Target, a NadR/Ttd14 AAA domain-containing protein from Mycobacteriaceae: MAETARAGLISVVGGESTGKSTLAAALGIRLPGIVVSESLRNWVNQHGRVPLAAEQSEVMAAHRRAEQSALSHAHRTGPGWVISDSGPLMTAVYSIQYYGDDSLLPLALEWTAQNDRVVWCQDDFPWQPDPQRDGPDARLTSQQILAAIFADNPGLPMLTVNGPLDARLDTVLSTVPNRD

Starting design, a 94-residue minibinder: SELLDALETGVERVDRLAERNPEIIESYVEQVLILLDEVANTVPGPQELVDGIVDYLSQFGLEPVRRFRRRHGMRGRHHRHGLRWLRRWFRRHR

Computed backbone of the complex, before any changes:
């Protein structure tokens, strides 16, 4: 019915401490848009524990359902955007990072390809490993996994952002279509 | 800065939505609180802005605001600052 006026979808992805949630909140205010909060955080709040490897598929699917629900709501009421904090792609990244399981990636990529933008938050400072935190087997970082994914999937609508919040906002806002 | 500009915009959107679209006001309040959490963790941070925005948002009786107050140890503060005070604050600090 109003599918040509469907709200746009932007995912904000990146490793820990890259400012994803702050940027997502700022975008939600500025565009404006409805923000879908990170599914891992919601899982922990609801269940009191991190999800198991076998539970990652449902975490990802629940986030996708929240995105679709927000898109339907935005379509009916405005605003014209949904901002997905982390999105299904980050669930797949975490599954690779923490469980060595890449089985979620094909579906996550299929859904991510439907985004109008995938905003990748860069680190402003070099990441420094902490051997006591990570144990004897060093894991790839979320940023290393994301870099490999984007290199293998150049068709994704990826946009890198770095620097202070105002530079990141300027970059995103200058590149998104007007949905007025 | 864009953080302060976003906070100002967020406060103004909450004001416009308070009577027209109360069902989405909580979402915008949560977005403002995420940005405010960033300000509150800055050293030195503008504590009077944090207090002023929390006082303003508290009028809506929303649980995210109560959680924010608990998390930041904000109790029983009686500030007479409302939206008009916040508007002046943003103007002074542009």
């Amino acid at each position: 019915m109003a599918e040509t006026a469907r709200a746009g979808l932007i995912s904000v992805v990146g490793g820990e401490s890259t400012g994803k949630s702050t940027l997502a909140a700022a975008l939600g205010i500025r565009l404006p848009g409805i923000v879908v909060s990170e599914s891992l955080r919601n899982w922990v709040n609801q269940h009191g524990r991190v999800p198991l490897a076998a539970e990652q598929s449902e975490v990802m699917a629940a986030h996708r359902r929240a995105e679709q629900s927000a898109l339907s709501h935005a379509h009916r009421t405005g605003p014209g955007w949904v901002i997905s904090d982390s999105g299904p792609l980050m669930t797949a990244v975490y599954s690779i990072q923490y469980y060595g399981d890449d089985s979620l990636l094909p579906l996550a990529l299929e859904w991510t390809a439907q985004n109008d933008r995938v905003v990748w938050c860069q680190d402003d400072f070099p990441w420094q490993p902490d051997p006591q935190r990570d144990g004897p087997d060093a894991r790839l970082t979320s940023q290393q996994i994301l870099a490999a994914i984007f290199a293998d999937n150049p068709g994704l609508p990826m946009l890198t952002v770095n620097g202070p919040l105002d530079a990141r906002l300027d970059t995103v806002l200058s590149t998104v279509p007007n949905r007025d | 800065s864009e953080l302060l500009d976003a906070l100002e915009t967020g406060v103004e959107r909450v004001d416009r939505l308070a009577e027209r679209n109360p069902e989405i006001i909580e979402s915008y309040v949560e977005q403002v609180l995420i940005l405010l959490d960033e300000v509150a963790n800055t050293v030195p941070g503008p504590q009077e802005l944090v207090d002023g925005i929390v006082d303003y948002l508290s009028q809506f009786g929303l649980e995210p605001v109560r959680r924010f107050r608990r998390r930041h140890g904000m109790r029983g503060r009686h500030h007479r600052h409302g939206l008009r005070w916040l508007r002046r604050w943003f103007r002074r600090h542009r």

The site centres on a target helix carrying T22, A25, A26, G28, I29 and R30, followed by a loop (P32, G33) and a strand (I34, V35). Target L165, D166 and L169 form one flank, and H73 and T77 another. The binder meets this surface mainly through helices 1 and 2. All structures and binding changes described here are computational predictions, unconfirmed by measurement. Each variant is compared with its parent, the best design up to that step.

## Step 1: E2R/T9V

What E2R/T9V produces is essentially unaltered predicted binding. In helix 1, the charge reversal trades a salt bridge with target R30 for one with target D170, while V9 rests on target I29 as threonine did. One salt bridge may compensate for the other. The parent is kept.

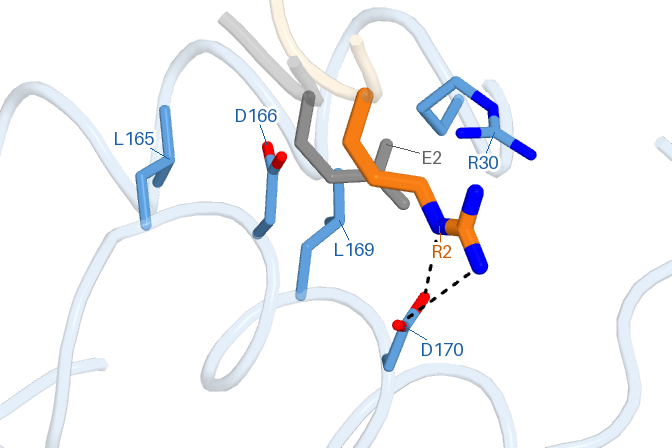
E2R beside target R30, D166 and D170, with the old side chain gray, the new one orange and target residues blue. In every panel, a dashed line is a polar contact in that particular model; the discussion ignores those that don't recur across predictions.

## Step 2: R13E/Y28W/Q31W

If the binder takes on R13E/Y28W/Q31W, its engagement is predicted to be severely impaired. In the parent, R13 hydrogen-bonds to the backbone of target I29, Y28 grazes the target loop, and Q31 lies against target I29 and V35. The variant cannot be placed reliably and is dropped; crowding by two tryptophans is one possible cause.

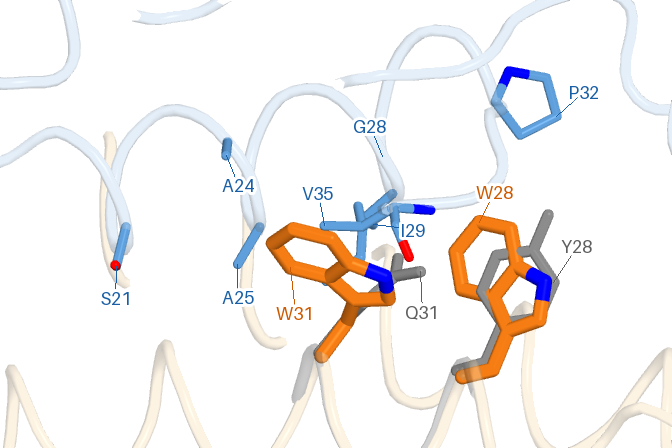
Q31W and Y28W, overlaid on the parent's pose, near target A25, I29, P32 and V35.

## Step 3: L3M/V32E

The binder bearing L3M/V32E is predicted to stick far worse than the parent. L3 originally sits on target L165, and V32 brushes target I29. No dependable binding mode emerges, though a carboxylate beside that nonpolar residue could be costly. Neither substitution is kept.

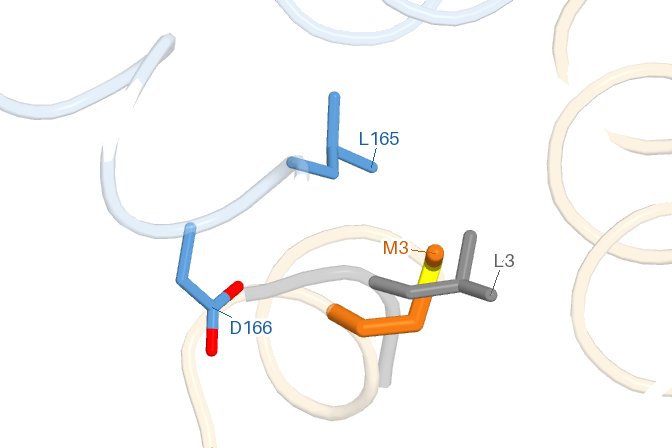
L3M beside target L165 and D166.

## Step 4: T9I/R13W/Q31L

T9I/R13W/Q31L produces weaker predicted binding. All three original polar residues touch target I29, and their replacements have no reliably modelled contacts. Simply surrounding that isoleucine with more hydrophobic groups appears insufficient, and the parent stands.

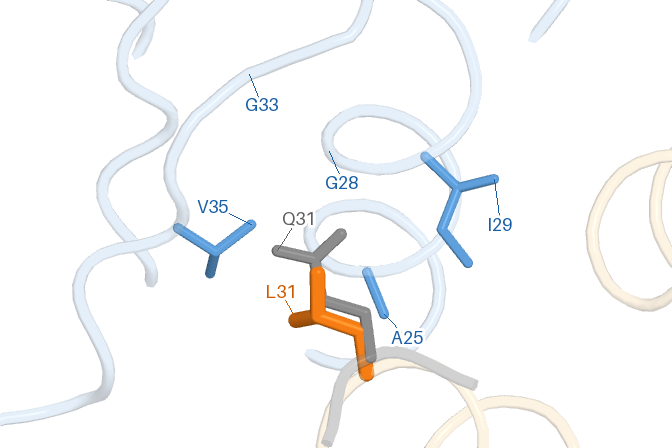
Q31L beside target A25, G28, I29 and V35.

## Step 5: A6L/Y28K

With A6L/Y28K, engagement is expected to be greatly enhanced. In helix 1, A6 hardly reaches the target, whereas leucine settles against target A26, I29 and R30, plausibly filling vacant space. In helix 2, K28 replaces glancing contacts with hydrogen bonds to the backbone of target G28 and G33. Binder S27 also gains a hydrogen bond to the target V35 backbone, and binder E38 one to target T22. The two substitutions cannot be credited separately, and both enter the new parent.

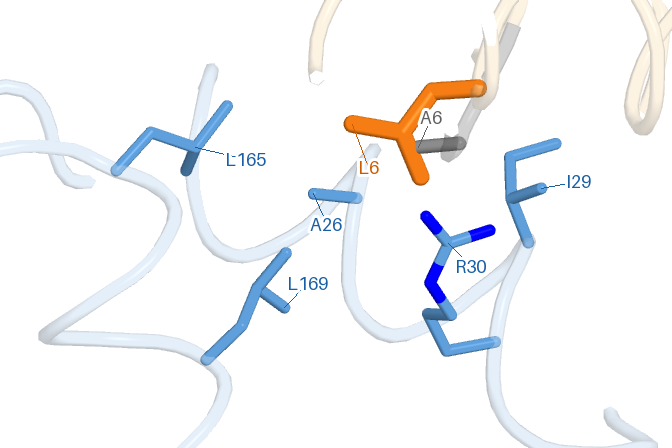
A6L among target A26, I29, R30, L165 and L169.

## Step 6: R13H/Q31F

The R13H/Q31F variant is modelled to hold the target far less well than the parent. H13 touches target I29 but lacks arginine's hydrogen bond to its backbone. F31 adds target I29 to glutamine's contacts, while binder L35 leaves target A26, suggesting that the ring displaces helix 2. The pair is discarded.

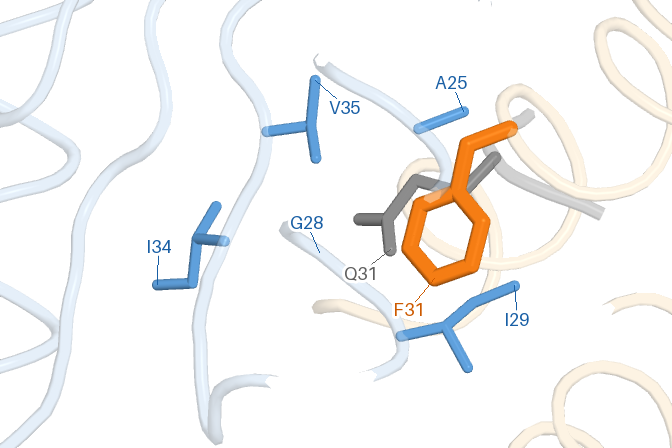
Q31F beside target A25, G28, I29 and V35.

## Step 7: E2K/S27W

What E2K/S27W yields is much weaker computed binding. K2 pairs with target D170 but sits near the like charge of target R30. W27 leans on target I34 and forfeits serine's backbone hydrogen bond, and binder L6 loses target A26. Since a similar charge reversal is tolerated in step 1, tryptophan is the likelier cause. The parent is retained.

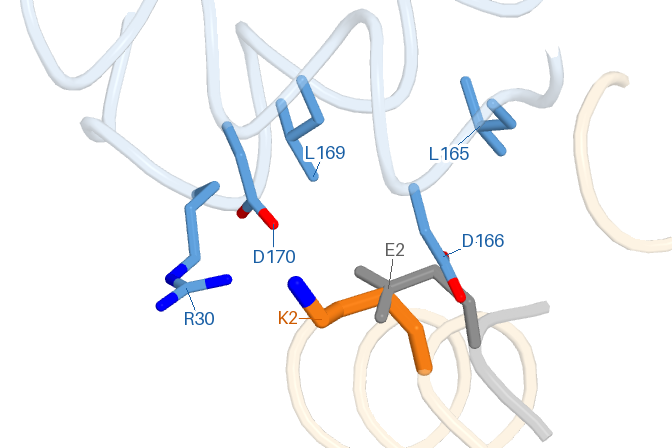
E2K near target R30, D166 and D170.

## Step 8: K28Y/Q31S

If the binder adopts K28Y/Q31S, its engagement is predicted to improve. The restored tyrosine lies on target P32 and keeps the backbone hydrogen bond to target G33, though not that to G28. S31 contacts target A25 and I29, where glutamine met A25, G28 and V35, and binder R13 regains target P32. A smaller residue at position 31 may let helix 2 seat more closely. Both substitutions are carried forward.

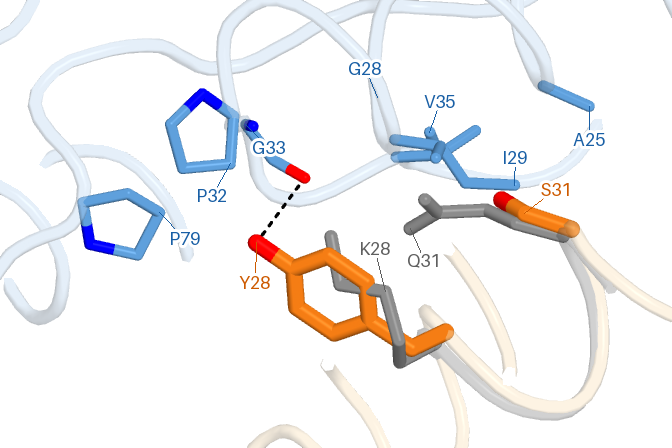
Q31S and K28Y beside target A25, I29, P32 and G33.

## Step 9: E2V/N21D

The binder bearing E2V/N21D is expected to stick about as well as the parent. V2 gives up the salt bridge to target R30 and rests on target L165 and D166. In the binder's loop, D21 turns a marginal contact into hydrogen bonds with target H73 and T77. Losses elsewhere, including binder Y28's bond to target G33, may offset this gain. The parent is unchanged.

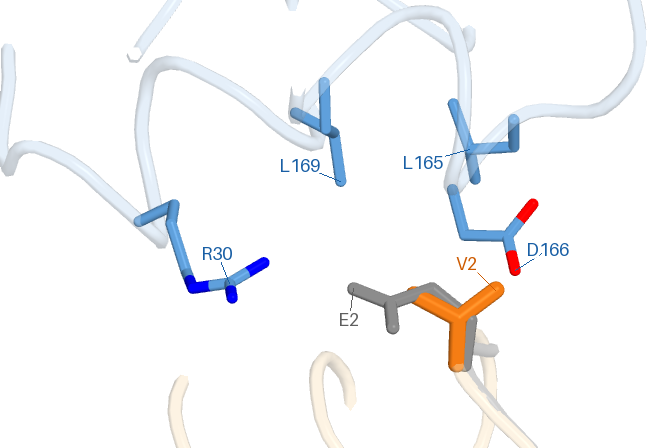
E2V near target R30, L165 and D166.

## Step 10: E2I/R13Y

E2I/R13Y leaves predicted binding about the same. I2 lies against target L165, D166 and L169 without the salt bridge, and Y13 stays on target P32 without the backbone hydrogen bond. Nonpolar contact apparently can stand in for these polar interactions. Neither substitution is adopted.

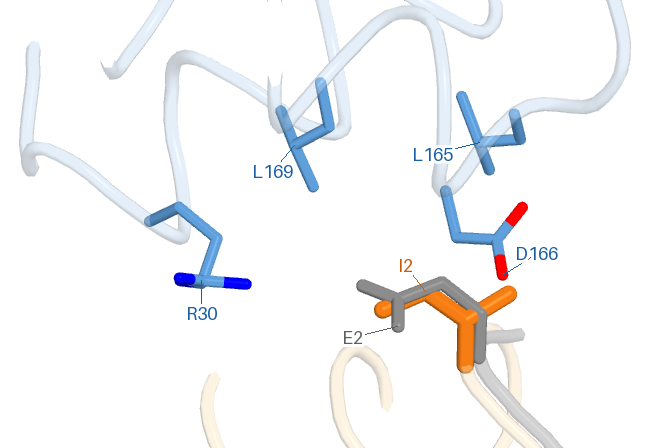
E2I beside target R30, L165, D166 and L169.

## Step 11: L6M/I24M/S27I

With L6M/I24M/S27I, engagement is expected to fall sharply. M6 shifts from target R30 toward L165 and L169, and M24 adds target H73 to its contact with target I34. I27 also touches target I34, but its side chain cannot hydrogen-bond to the target V35 backbone. As in step 7, losing that hydroxyl may outweigh the added contacts. The variant is set aside.

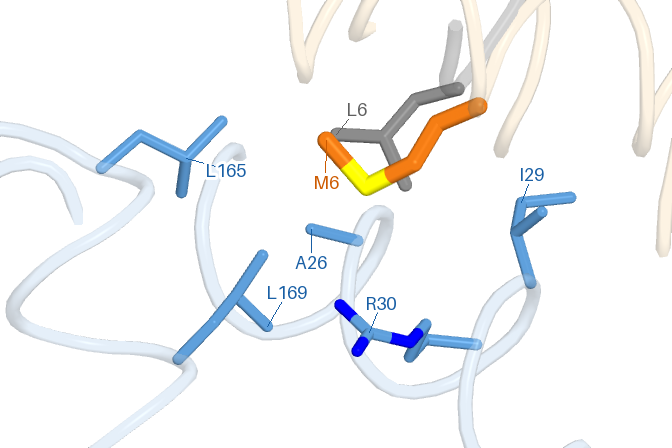
L6M among target A26, I29, R30, L165 and L169.

## Step 12: G10A/S31N

The binder carrying G10A/S31N is predicted to adhere far worse than the parent. In helix 1, A10 presses on target I29, which glycine only skims, while N31 exchanges target I29 for V35. Binder Y28 loses its hold on the target loop, and E38 its hydrogen bond to target T22. Even modest added bulk here seems to disturb helix 2, and the parent is kept.

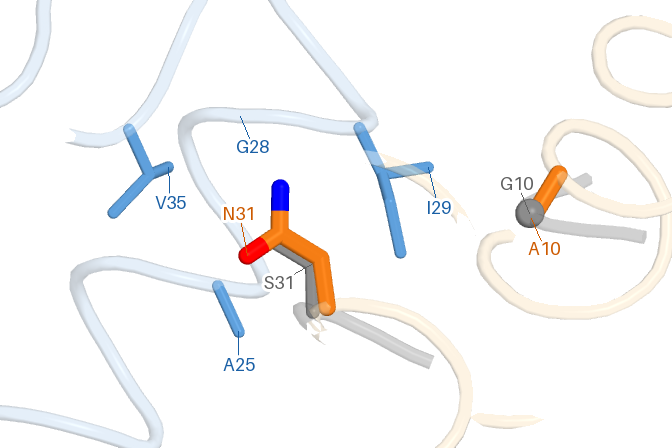
S31N and G10A beside target A25, G28, I29 and V35.

## Step 13: E2D/L6F/Y28E

What E2D/L6F/Y28E produces is far weaker modelled binding. The shorter D2 no longer bridges to target R30, and E28 loses tyrosine's contacts with target P32 and G33. F6 keeps leucine's partners and adds target L169, but binder R13 loses its backbone hydrogen bond. Glutamate probably suits position 28 poorly, since it cannot donate to backbone carbonyls, although its effect is not isolated. None is retained.

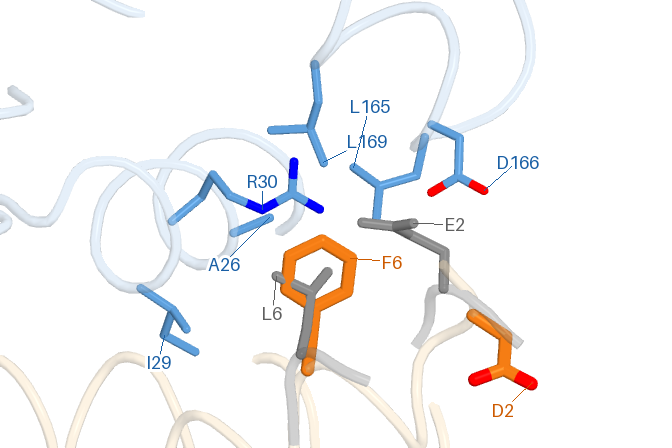
L6F and E2D near target A26, I29, R30, D166 and L169.

## Step 14: E2V/N21D/V39Y

If the binder takes on E2V/N21D/V39Y, its engagement is predicted to be enhanced. V2 touches target D166 without the former salt bridge, and D21 hydrogen-bonds to target H73. Binder L35 regains target A26, while E38 loses its hydrogen bond to target T22. Only V39Y distinguishes this variant from step 9, so it appears to supply the gain in this background. Neither valine nor tyrosine at this helix 2 position steadily touches the target, so the contacts leave the mechanism open. All three substitutions pass into the new parent.

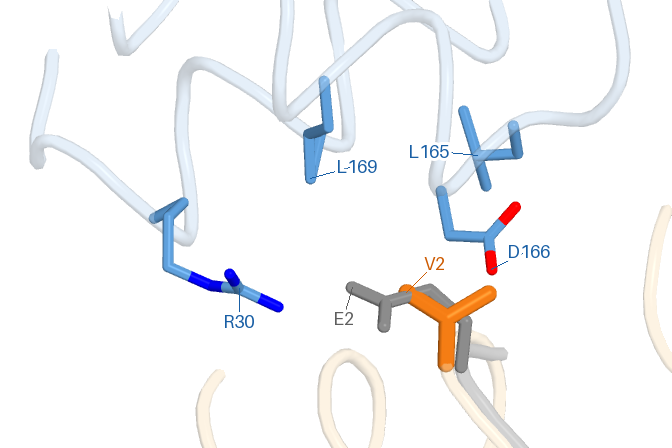
E2V beside target R30, L165, D166 and L169.

## Step 15: R13Y/S27T/E38V

The R13Y/S27T/E38V variant is computed to stick about as well as the parent. Y13 again keeps only the contact with target P32, and V38 largely withdraws from target T22. T27 preserves the hydrogen bond to the target V35 backbone, supporting the inference that a small hydroxyl side chain suits this position. The parent stands.

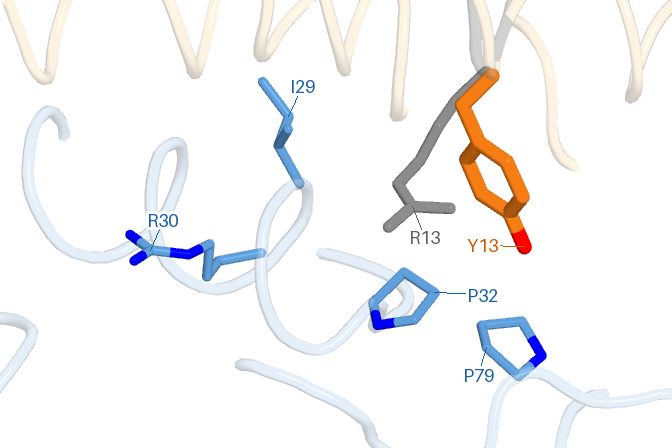
R13Y near target I29, R30, P32 and P79.

## Step 16: V2L/L35E/R67F

V2L/L35E/R67F gives much weaker predicted binding. In the parent, V2 meets target D166, L35 covers target A25 and A26, and R67, in helix 4, touches target N45. The variant's placement is uncertain, but burying a charge against two alanines is a plausible penalty. It is not taken forward.

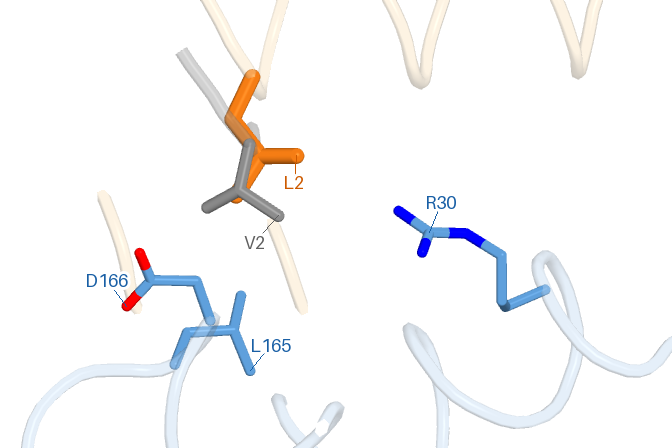
V2L, overlaid on the parent's pose, near target R30, L165 and D166.

## Step 17: E23H/I24Q

With E23H/I24Q, engagement is expected to be roughly preserved. At the start of helix 2, H23 still touches target H73 but loses glutamate's hydrogen bond, and Q24 keeps target I34 while releasing H73. Binder Y28's bond to target G33 also lapses. This edge of the interface appears permissive, and the parent is retained.

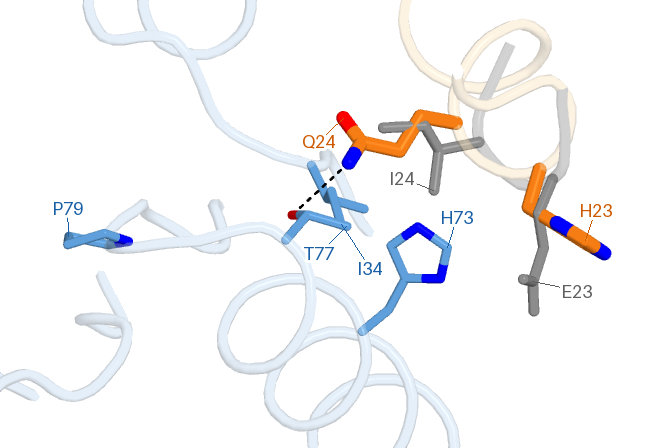
I24Q and E23H beside target I34, H73 and T77.

## Best design and site preferences

The best design comes from step 14 and differs from the start by E2V/A6L/N21D/Q31S/V39Y. Its predicted binding is far better than the start's, and its interface is modelled with confidence.

Final sequence: SVLLDLLETGVERVDRLAERDPEIIESYVESVLILLDEYANTVPGPQELVDGIVDYLSQFGLEPVRRFRRRHGMRGRHHRHGLRWLRRWFRRHR

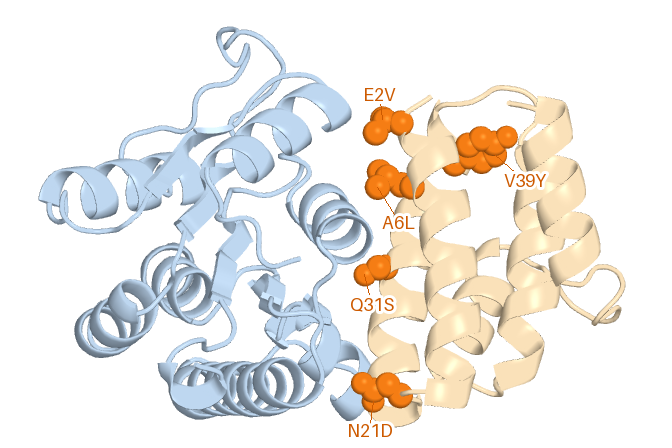
The final complex, with the target pale blue, the binder pale orange and side chains differing from the start as orange spheres.

The predictions favor a close, largely nonpolar fit over target A25, A26 and I29, made by binder L6, T9, I34 and L35, with small residues at binder positions 10 and 31. Beside this core, they favor hydrogen bonds to the target backbone: serine or threonine at binder position 27, and a long donor, tyrosine or lysine, at 28. Binder Y39 is favored alongside V2 and D21, despite having no steady target contact.

The periphery is more forgiving. Binder position 2 accepts glutamate, arginine, valine or isoleucine, position 13 accepts arginine or tyrosine against target P32, and positions 23, 24 and 38 tolerate some change. The predictions argue against added bulk at binder positions 10 and 31, large hydrophobic residues at 27, and glutamate at 28, 32 or 35, although each of these cautions rests on substitutions made in combination.